# Reading a minibinder's interface, substitution by substitution

Our starting design is a helical minibinder of 77 residues. It sits with its second and third helices against the target, a polymerase beta nucleotidyltransferase domain-containing protein.

Target sequence: MLSPEQTSQLEHLAREHGWELLVLFGSTARDGTGRDIDLAVQPAEMPGLMTQGRWQRQLEEILEPCPVDLLVLSEGTSPLTRFEVFRDGVCLYEAQAGRFHAEQDRAFFLHADSVLFQQHRMEGTDAS

Starting design: SPSKEEVRKAKKVFKGFSEEKKAQLLYALKQGYRSGSQAPIKQLAKEDGENKDLLPVLYAVYKKRMDEAEGEEELNQ

Predicted complex (target, then binder):
Amino acid sequence: MLSPEQTSQLEHLAREHGWELLVLFGSTARDGTGRDIDLAVQPAEMPGLMTQGRWQRQLEEILEPCPVDLLVLSEGTSPLTRFEVFRDGVCLYEAQAGRFHAEQDRAFFLHADSVLFQQHRMEGTDAS
Amino acid sequence: SPSKEEVRKAKKVFKGFSEEKKAQLLYALKQGYRSGSQAPIKQLAKEDGENKDLLPVLYAVYKKRMDEAEGEEELNQ
């Protein structure tokens, strides 16, 4: 449902802030009015919380009247959360061609690895 | 847990903030709530030391409302 003007404004904002990715995720398209638009950002450098809140407000100004629920991806973002962002996410902006696809692949492997690690931990506990 | 007077004062101060400041604070409160920890609130206190005593009170109010599904709109109202 993004207009050409909104798309252009999102790209401009992303370039201004040096974002590497902007991804639409979650089930926003299924819900009626009152649901947040879920957006994920991969920044070049992790900003402070006040800056992140400003980014969310700027995105909301572009996407009015839809509220935005911004997730800023970091090294601390869990594999499950990354998987949920990238599994069905729609790339709205990438600074380098192929970056979204690469992050999708990484999210898949990190999620699978985390599941495998949990299985080994439980099996090791049972063996003792 | 904050007293009723602490809550009243915190809500009054919050309502007096600019829309940009409210948005920044609500964002951080949400991050704290989602993480299940006070780490984002402590980080915000470092970034906005002027309001550091207010932040734990606002978080307690936010958490209670979100647990009861009456969330951030009450902080704005």
């Amino acid at each position: 449902m993004l207009s050409p003007e909104q798309t252009s404004q999102l790209e401009h904002l992303a370039r201004e802030h040096g974002w590497e990715l902007l991804v639409l995720f979650g089930s926003t398209a299924r819900d009626g009015t009152g649901r947040d638009i879920d957006l994920a950002v991969q920044p070049a450098e992790m900003p402070g919380l006040m800056t992140q809140g400003r980014w969310q407000r700027q995105l909301e100004e572009i996407l009015e009247p839809c509220p935005v629920d911004l997730l800023v991806l970091s090294e601390g973002t869990s594999p499950l959360t990354r998987f949920e962002v990238f599994r069905d996410g729609v790339c709205l902006y990438e600074a380098q061609a192929g970056r979204f696809h690469a992050e999708q692949d990484r999210a898949f492997f990190l999620h699978a690895d985390s599941v495998l690690f949990q299985q080994h931990r439980m099996e090791g506990t049972d063996a003792s | 847990s904050p007293s009723k007077e602490e809550v009243r004062k915190a809500k009054k101060v919050f309502k007096g903030f600019s829309e940009e400041k409210k948005a920044q604070l609500l964002y951080a409160l949400k991050q704290g709530y989602r993480s299940g920890s006070q780490a984002p609130i402590k980080q915000l206190a470092k970034e906005d030391g002027e309001n550091k005593d207010l932040l734990p009170v606002l978080y307690a109010v936010y958490k209670k409302r979100m647990d009861e599904a009456e969330g951030e709109e009450e902080l704005n109202q």

Binder helix 2 supplies most of the contacts. Its Q24 hydrogen-bonds to the backbone of target M50 and rests against target M50 and G53, while its Y27 hydrogen-bonds to target Q52 and lies across target Q52, G53 and Q56. Binder E19 and A23 meet target R57, A28 touches target L49, and K30 and R34 form salt bridges with target D69.

From binder helix 3, Q43 touches target L49 and L44 touches target M50. Binder E47 nestles against target G48, L49 and M50, hydrogen-bonding to the backbone of the latter two.

Nothing here is measured in a lab: the structures are computed, and each outcome reflects a model's assessment of the interface.

## 1. L54I

Is the L54I mutant a poorer binder than the starting design?

Result: No, it is predicted to be a better binder. Binder position 54 lies in helix 4, and neither side chain keeps contact with the target. Elsewhere, binder A23 loses touch with target R57, which hardly explains a gain. Isoleucine branches closer to the backbone and may adjust the binder's internal packing. This mutant becomes the current lead.

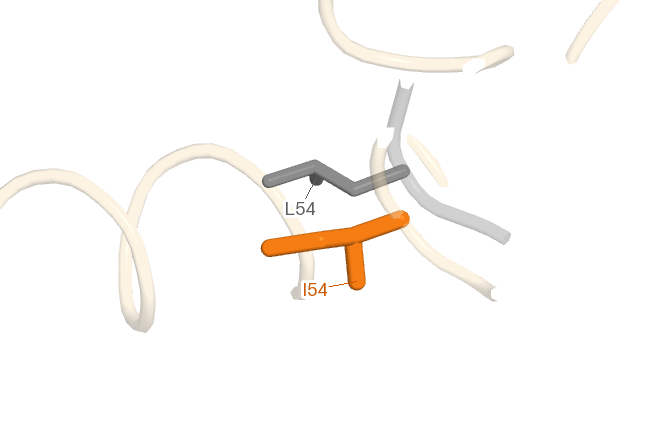
L54I is shown with the old side chain in gray and the new in orange; target residues, blue in these close-ups, are too distant to appear here. Each close-up shows one of several predicted models, with close polar atoms joined by dashes; some don't hold up in repeat predictions, and the text doesn't count them.

## 2. L55V

Could L55V give the binder a tighter hold on the target?

Result: No, the modelled hold is far looser. This helix 4 position has no lasting target contact before or after, yet the interface shifts. Binder Q24 loses its hydrogen bond to target M50, Q43 leaves target L49, and E47 leaves target G48. Meanwhile, binder A23 regains target R57 and Y27 bonds to the backbone of target L70. The smaller valine may change how the helices settle. The current lead stays.

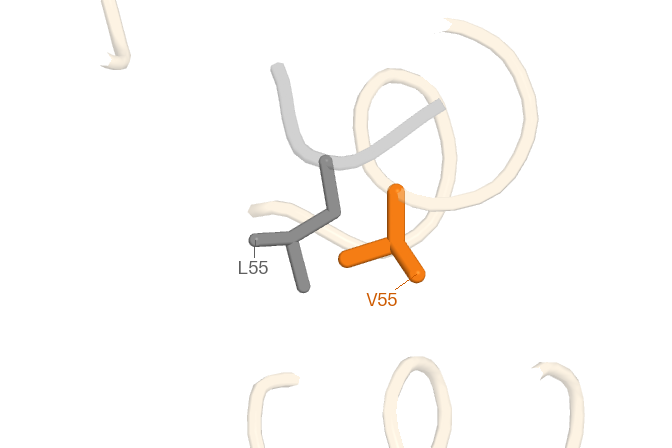
L55V is shown, with no target residue near enough to draw.

## 3. Q24L

Should Q24L be avoided?

Result: Yes, predicted binding drops sharply. In the current lead, binder Q24 touches target M50 and hydrogen-bonds to its backbone. With leucine, the binder cannot be placed reliably, so there are no new contacts to read. Leucine's side chain cannot hydrogen-bond, a plausible cause. Glutamine stays.

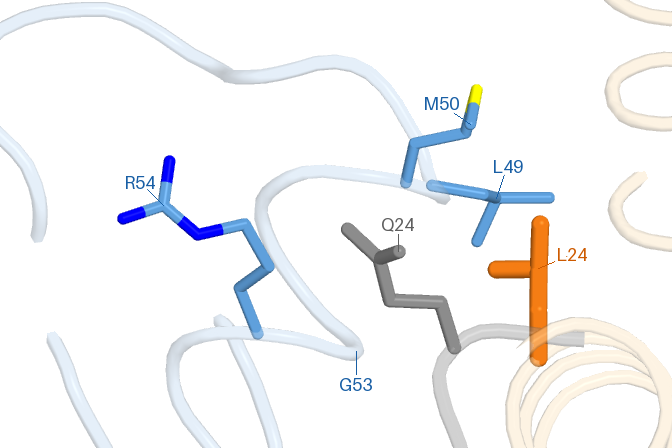
Q24L is shown beside target L49, M50, G53 and R54.

## 4. E20M and L44R

Should E20M with L44R be considered a gain-of-binding mutant?

Result: No, it is predicted to lose a great deal of binding. In the current lead, binder E20 in helix 2 forms a salt bridge with target R54, and L44 rests on target M50. The mutant yields no trustworthy arrangement of the complex. Methionine removes a charge partner, and arginine puts a charge where a hydrophobic contact was. Either or both could be responsible, and neither is kept.

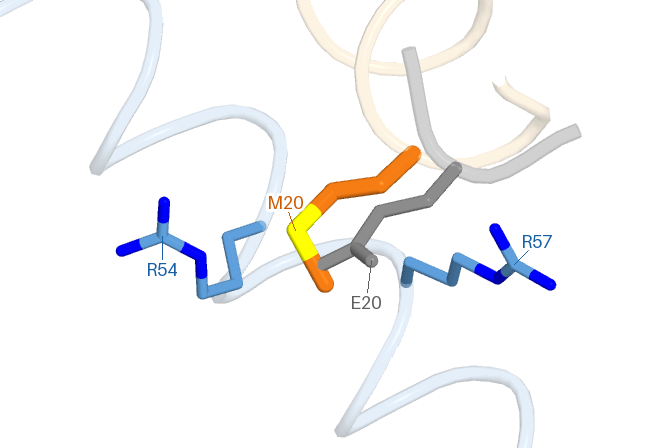
E20M is shown near target R54 and R57, with the mutant laid onto the earlier design's pose.

## 5. E47F

Is the E47F mutant a poorer binder than the current lead?

Result: Yes, a far poorer one in the prediction. Binder E47 hydrogen-bonds to the backbone of target L49 and M50 at the start of a helix, where exposed NH groups typically welcome a carboxylate. Phenylalanine is bulky and cannot make those bonds, which may be why the mutant's placement is uncertain. The substitution is dropped.

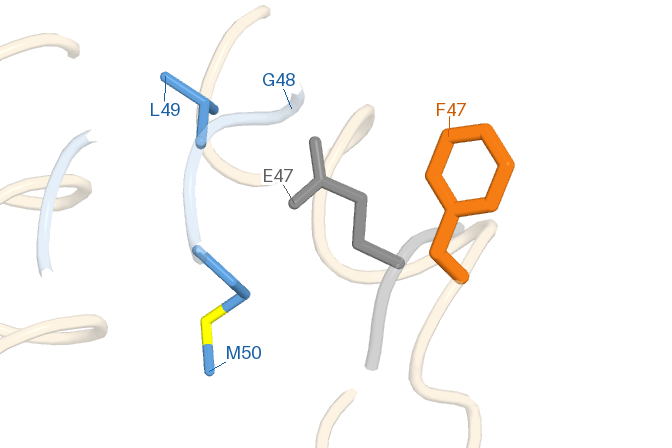
E47F is shown by target G48, L49 and M50, with the mutant superimposed on the earlier design's pose.

## 6. Q24R

Could Q24R tighten the binder's hold?

Result: No, the computed hold is much looser. Glutamine's fit against target M50 gives way to a complex too uncertain to interpret. Arginine can donate hydrogen bonds, but it is longer and brings a positive charge near target R54, so polarity alone seems insufficient here. The current lead is unchanged.

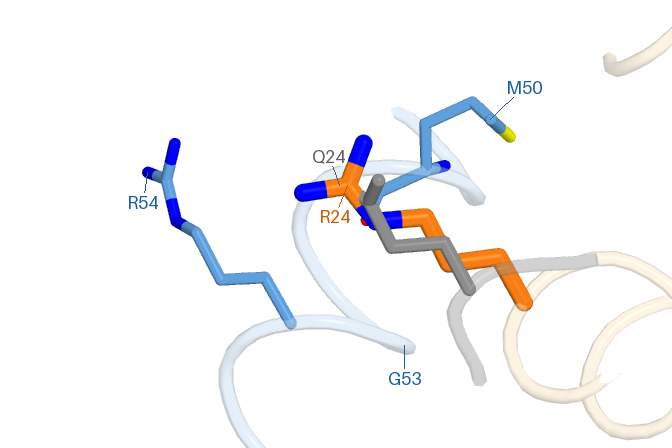
Q24R is shown with target M50, G53 and R54.

## 7. E47A

Is E47A a substitution to avoid?

Result: Yes, predicted binding drops. Alanine keeps none of glutamate's contacts with target G48, L49 and M50. Binder Q43 also leaves target L49, although Y27 gains a hydrogen bond to the backbone of target L70. Both a small and a large nonpolar replacement fare worse, suggesting that glutamate's hydrogen bonds matter. Binder E47 stays.

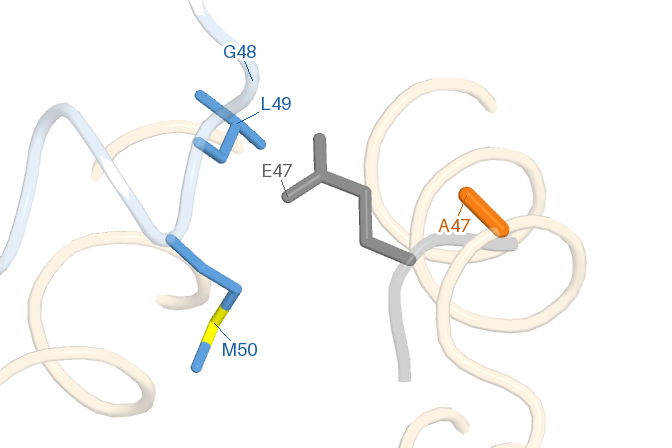
E47A is shown next to target G48, L49 and M50.

## 8. L25Y

Does L25Y count as a gain-of-binding substitution?

Result: Yes, it gains binding in the model. Binder L25 in helix 2 rests against target M50, whereas tyrosine only grazes it. Nearby, binder E20 picks up target R57 and Y27 picks up target L49, while K21 loses target M50. The benefit may come from a resettling of helix 2, since the ring itself makes so little contact. L25Y joins L54I in the current lead.

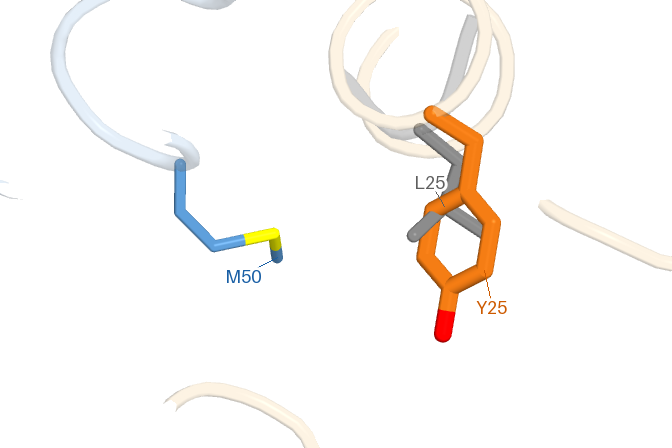
L25Y is shown alongside target M50.

## 9. G49P and L55V

Is the mutant carrying G49P and L55V a poorer binder than the current lead?

Result: No, it is predicted to bind better. Neither binder position 49, in a loop, nor 55, in helix 4, holds a target contact before or after. Binder K21 regains target M50 and Y27 loses target L49, which offers little explanation.

L55V alone was strongly unfavorable. Proline might stiffen the loop in a way that accommodates valine, but L25Y has also arrived since then, so the credit cannot be assigned. Both substitutions enter the current lead.

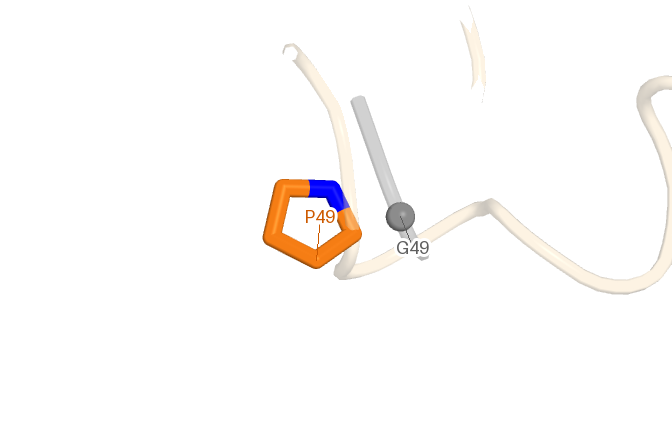
G49P is shown, with no target residue within drawing range.

## 10. Q24W

Could Q24W give the binder a firmer grip?

Result: No, the predicted grip is far weaker. Tryptophan still touches target M50 and G53 and adds R54, but the hydrogen bond to the M50 backbone is gone. Binder K21 and E47 also stop resting against target M50. The large ring probably disturbs the surrounding fit while sacrificing a well-placed polar bond. It is not kept.

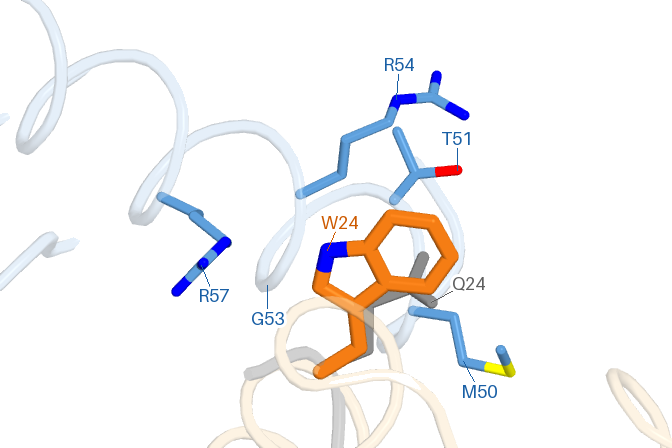
Q24W is shown among target M50, T51, G53, R54 and R57.

## 11. E20L and Q24A

Should the pairing of E20L and Q24A be avoided?

Result: Yes, modelled binding falls. Binder L20 still lies against target R54 and R57 but forms no salt bridge. Binder A24 touches target M50, without the backbone bond or the contact with target G53. Target M50 also gains packing from binder Y25 and loses it from E47. The missing hydrogen bond fits the earlier Q24 results, though this pair does not isolate it. Neither substitution goes forward.

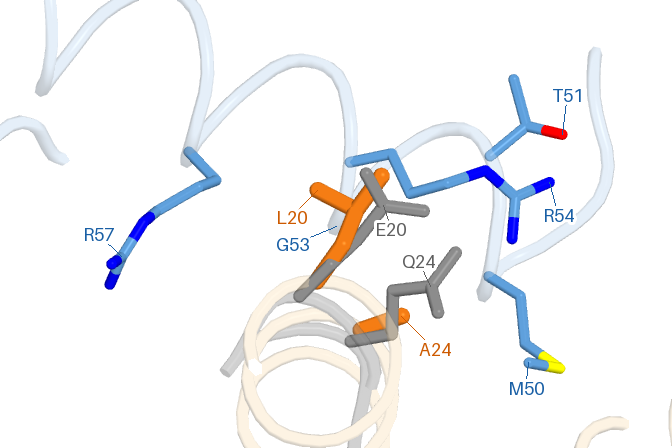
Q24A and E20L are shown with target M50, T51, G53, R54 and R57.

## 12. K46R and E72G

Should K46R with E72G be called a gain-of-binding mutant?

Result: No, the predicted effect is neutral. Binder positions 46, in helix 3, and 72, in helix 4, make no sustained target contact in either form. Arginine preserves the charge, and any helix destabilization by glycine does not seem to reach the interface. The current lead stands.

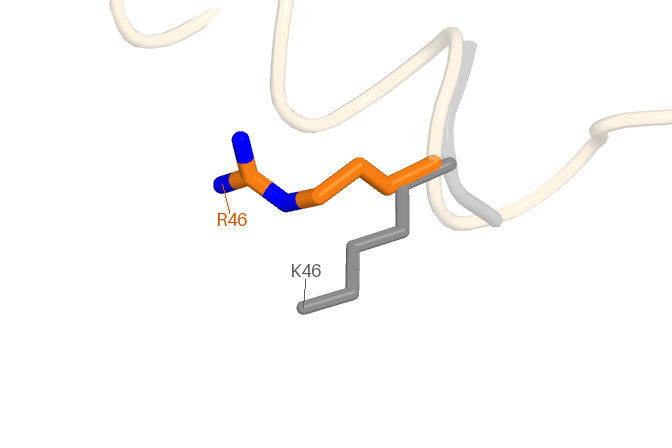
K46R is shown, with the target too far away to draw.

## 13. E19M

Does E19M make a poorer binder than the current lead?

Result: No, an equivalent one by prediction. In the current lead, binder E19 in helix 2 only brushes target R57, and methionine does likewise. Such a marginal contact probably makes little use of the charge. Glutamate is retained.

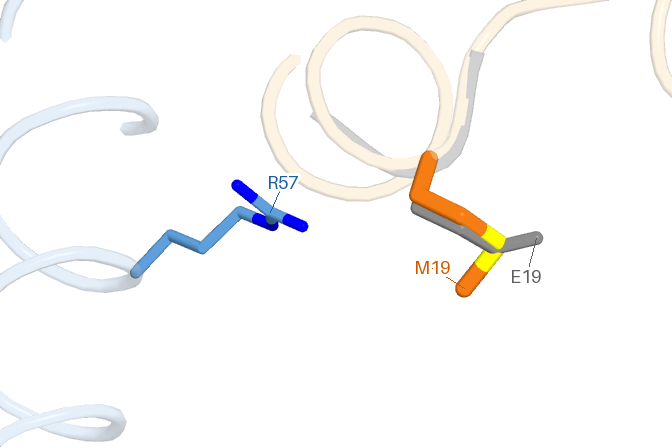
E19M is shown near target R57.

## 14. E20Q

Could E20Q strengthen the hold on the target?

Result: No, the computed hold stays similar. Glutamine loses the salt bridge to target R54 but still lies against target R54 and R57. That suggests the charge pair is dispensable, at least when a polar side chain of similar shape remains. The current lead keeps E20.

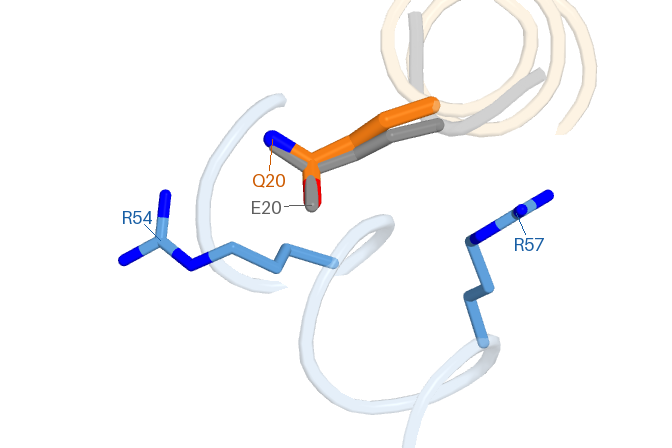
E20Q is shown beside target R54 and R57.

## 15. P40L

Should P40L be avoided?

Result: Not necessarily; it is predicted to be neutral. Binder P40 in helix 3 scarcely reaches target L49. Leucine settles against that residue, and binder Q31 now does too. Two leucines are a natural hydrophobic match, yet the added contact brings no evident benefit. The substitution is not adopted.

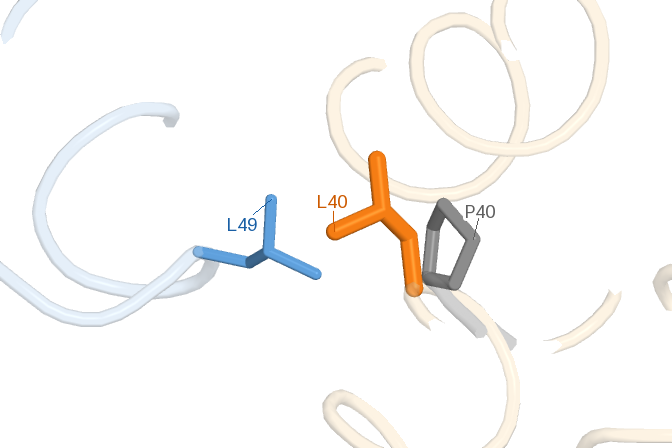
P40L is shown with target L49.

## 16. A69E

Is A69E a gain-of-binding substitution?

Result: No, modelled binding is about the same. Neither alanine nor glutamate at this binder helix 4 position engages the target, so the new charge presumably lies too far away to matter. The current lead remains.

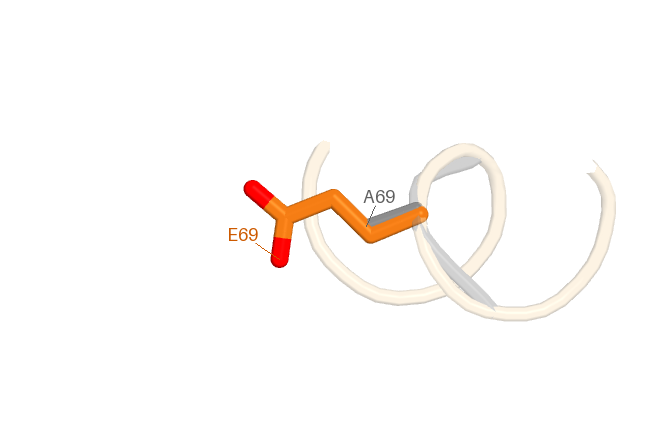
A69E is shown, with no target residue close enough to include.

## 17. V13A

Is the V13A mutant a poorer binder than the current lead?

Result: No, it is expected to be an equivalent binder. Binder position 13 is in helix 1, with no persistent target contact as valine or alanine. Trimming it appears to be tolerated, but the substitution is not carried forward.

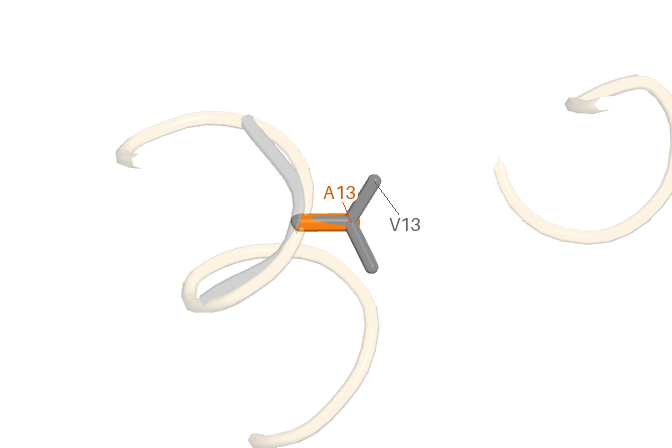
V13A is shown, with no target residue nearby to draw.

## The final design

The best design overall is mutant 9, which carries L25Y, G49P, L54I and L55V and is predicted to bind far better than the start.

Final sequence: SPSKEEVRKAKKVFKGFSEEKKAQYLYALKQGYRSGSQAPIKQLAKEDPENKDIVPVLYAVYKKRMDEAEGEEELNQ

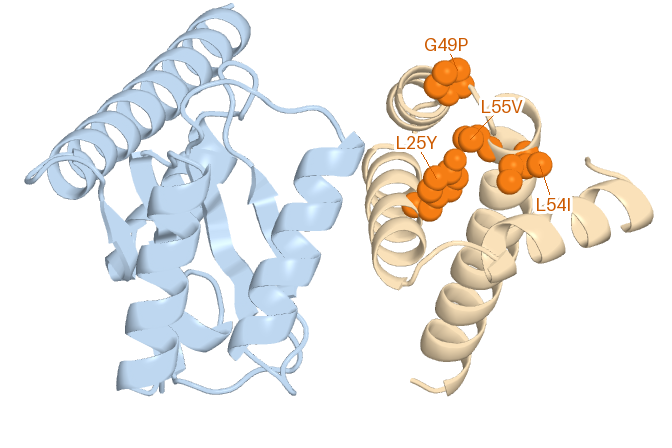
The whole final complex is shown with the target in pale blue, the binder in pale orange and the side chains that differ from the start as orange spheres.

## What this target wants from a binder

The predictions favor polar side chains that reach the target's backbone around L49 and M50: glutamine at binder position 24 and glutamate at 47. They argue against leucine, arginine or tryptophan at 24 and phenylalanine or alanine at 47. The pairs E20L with Q24A and E20M with L44R are also disfavored.

Around those anchors, the favored design covers target L49 with binder A28 and Q43, and target M50 with binder K21 and the hydrophobic L44. Binder Y27 offers a ring and a hydrogen bond at target Q52, A23 meets target R57, and the positive K30 and R34 pair with target D69. None of these is varied alone, so their roles are inferred from contacts. Binder position 20, facing target R54 and R57, accepts glutamate or glutamine.

Finally, the predicted gains come from substitutions whose new side chains touch the target lightly or not at all, and their effects can depend on the rest of the sequence. The predictions favor preserving the backbone hydrogen bonds and tuning the scaffold behind them over simply adding bulk at the interface.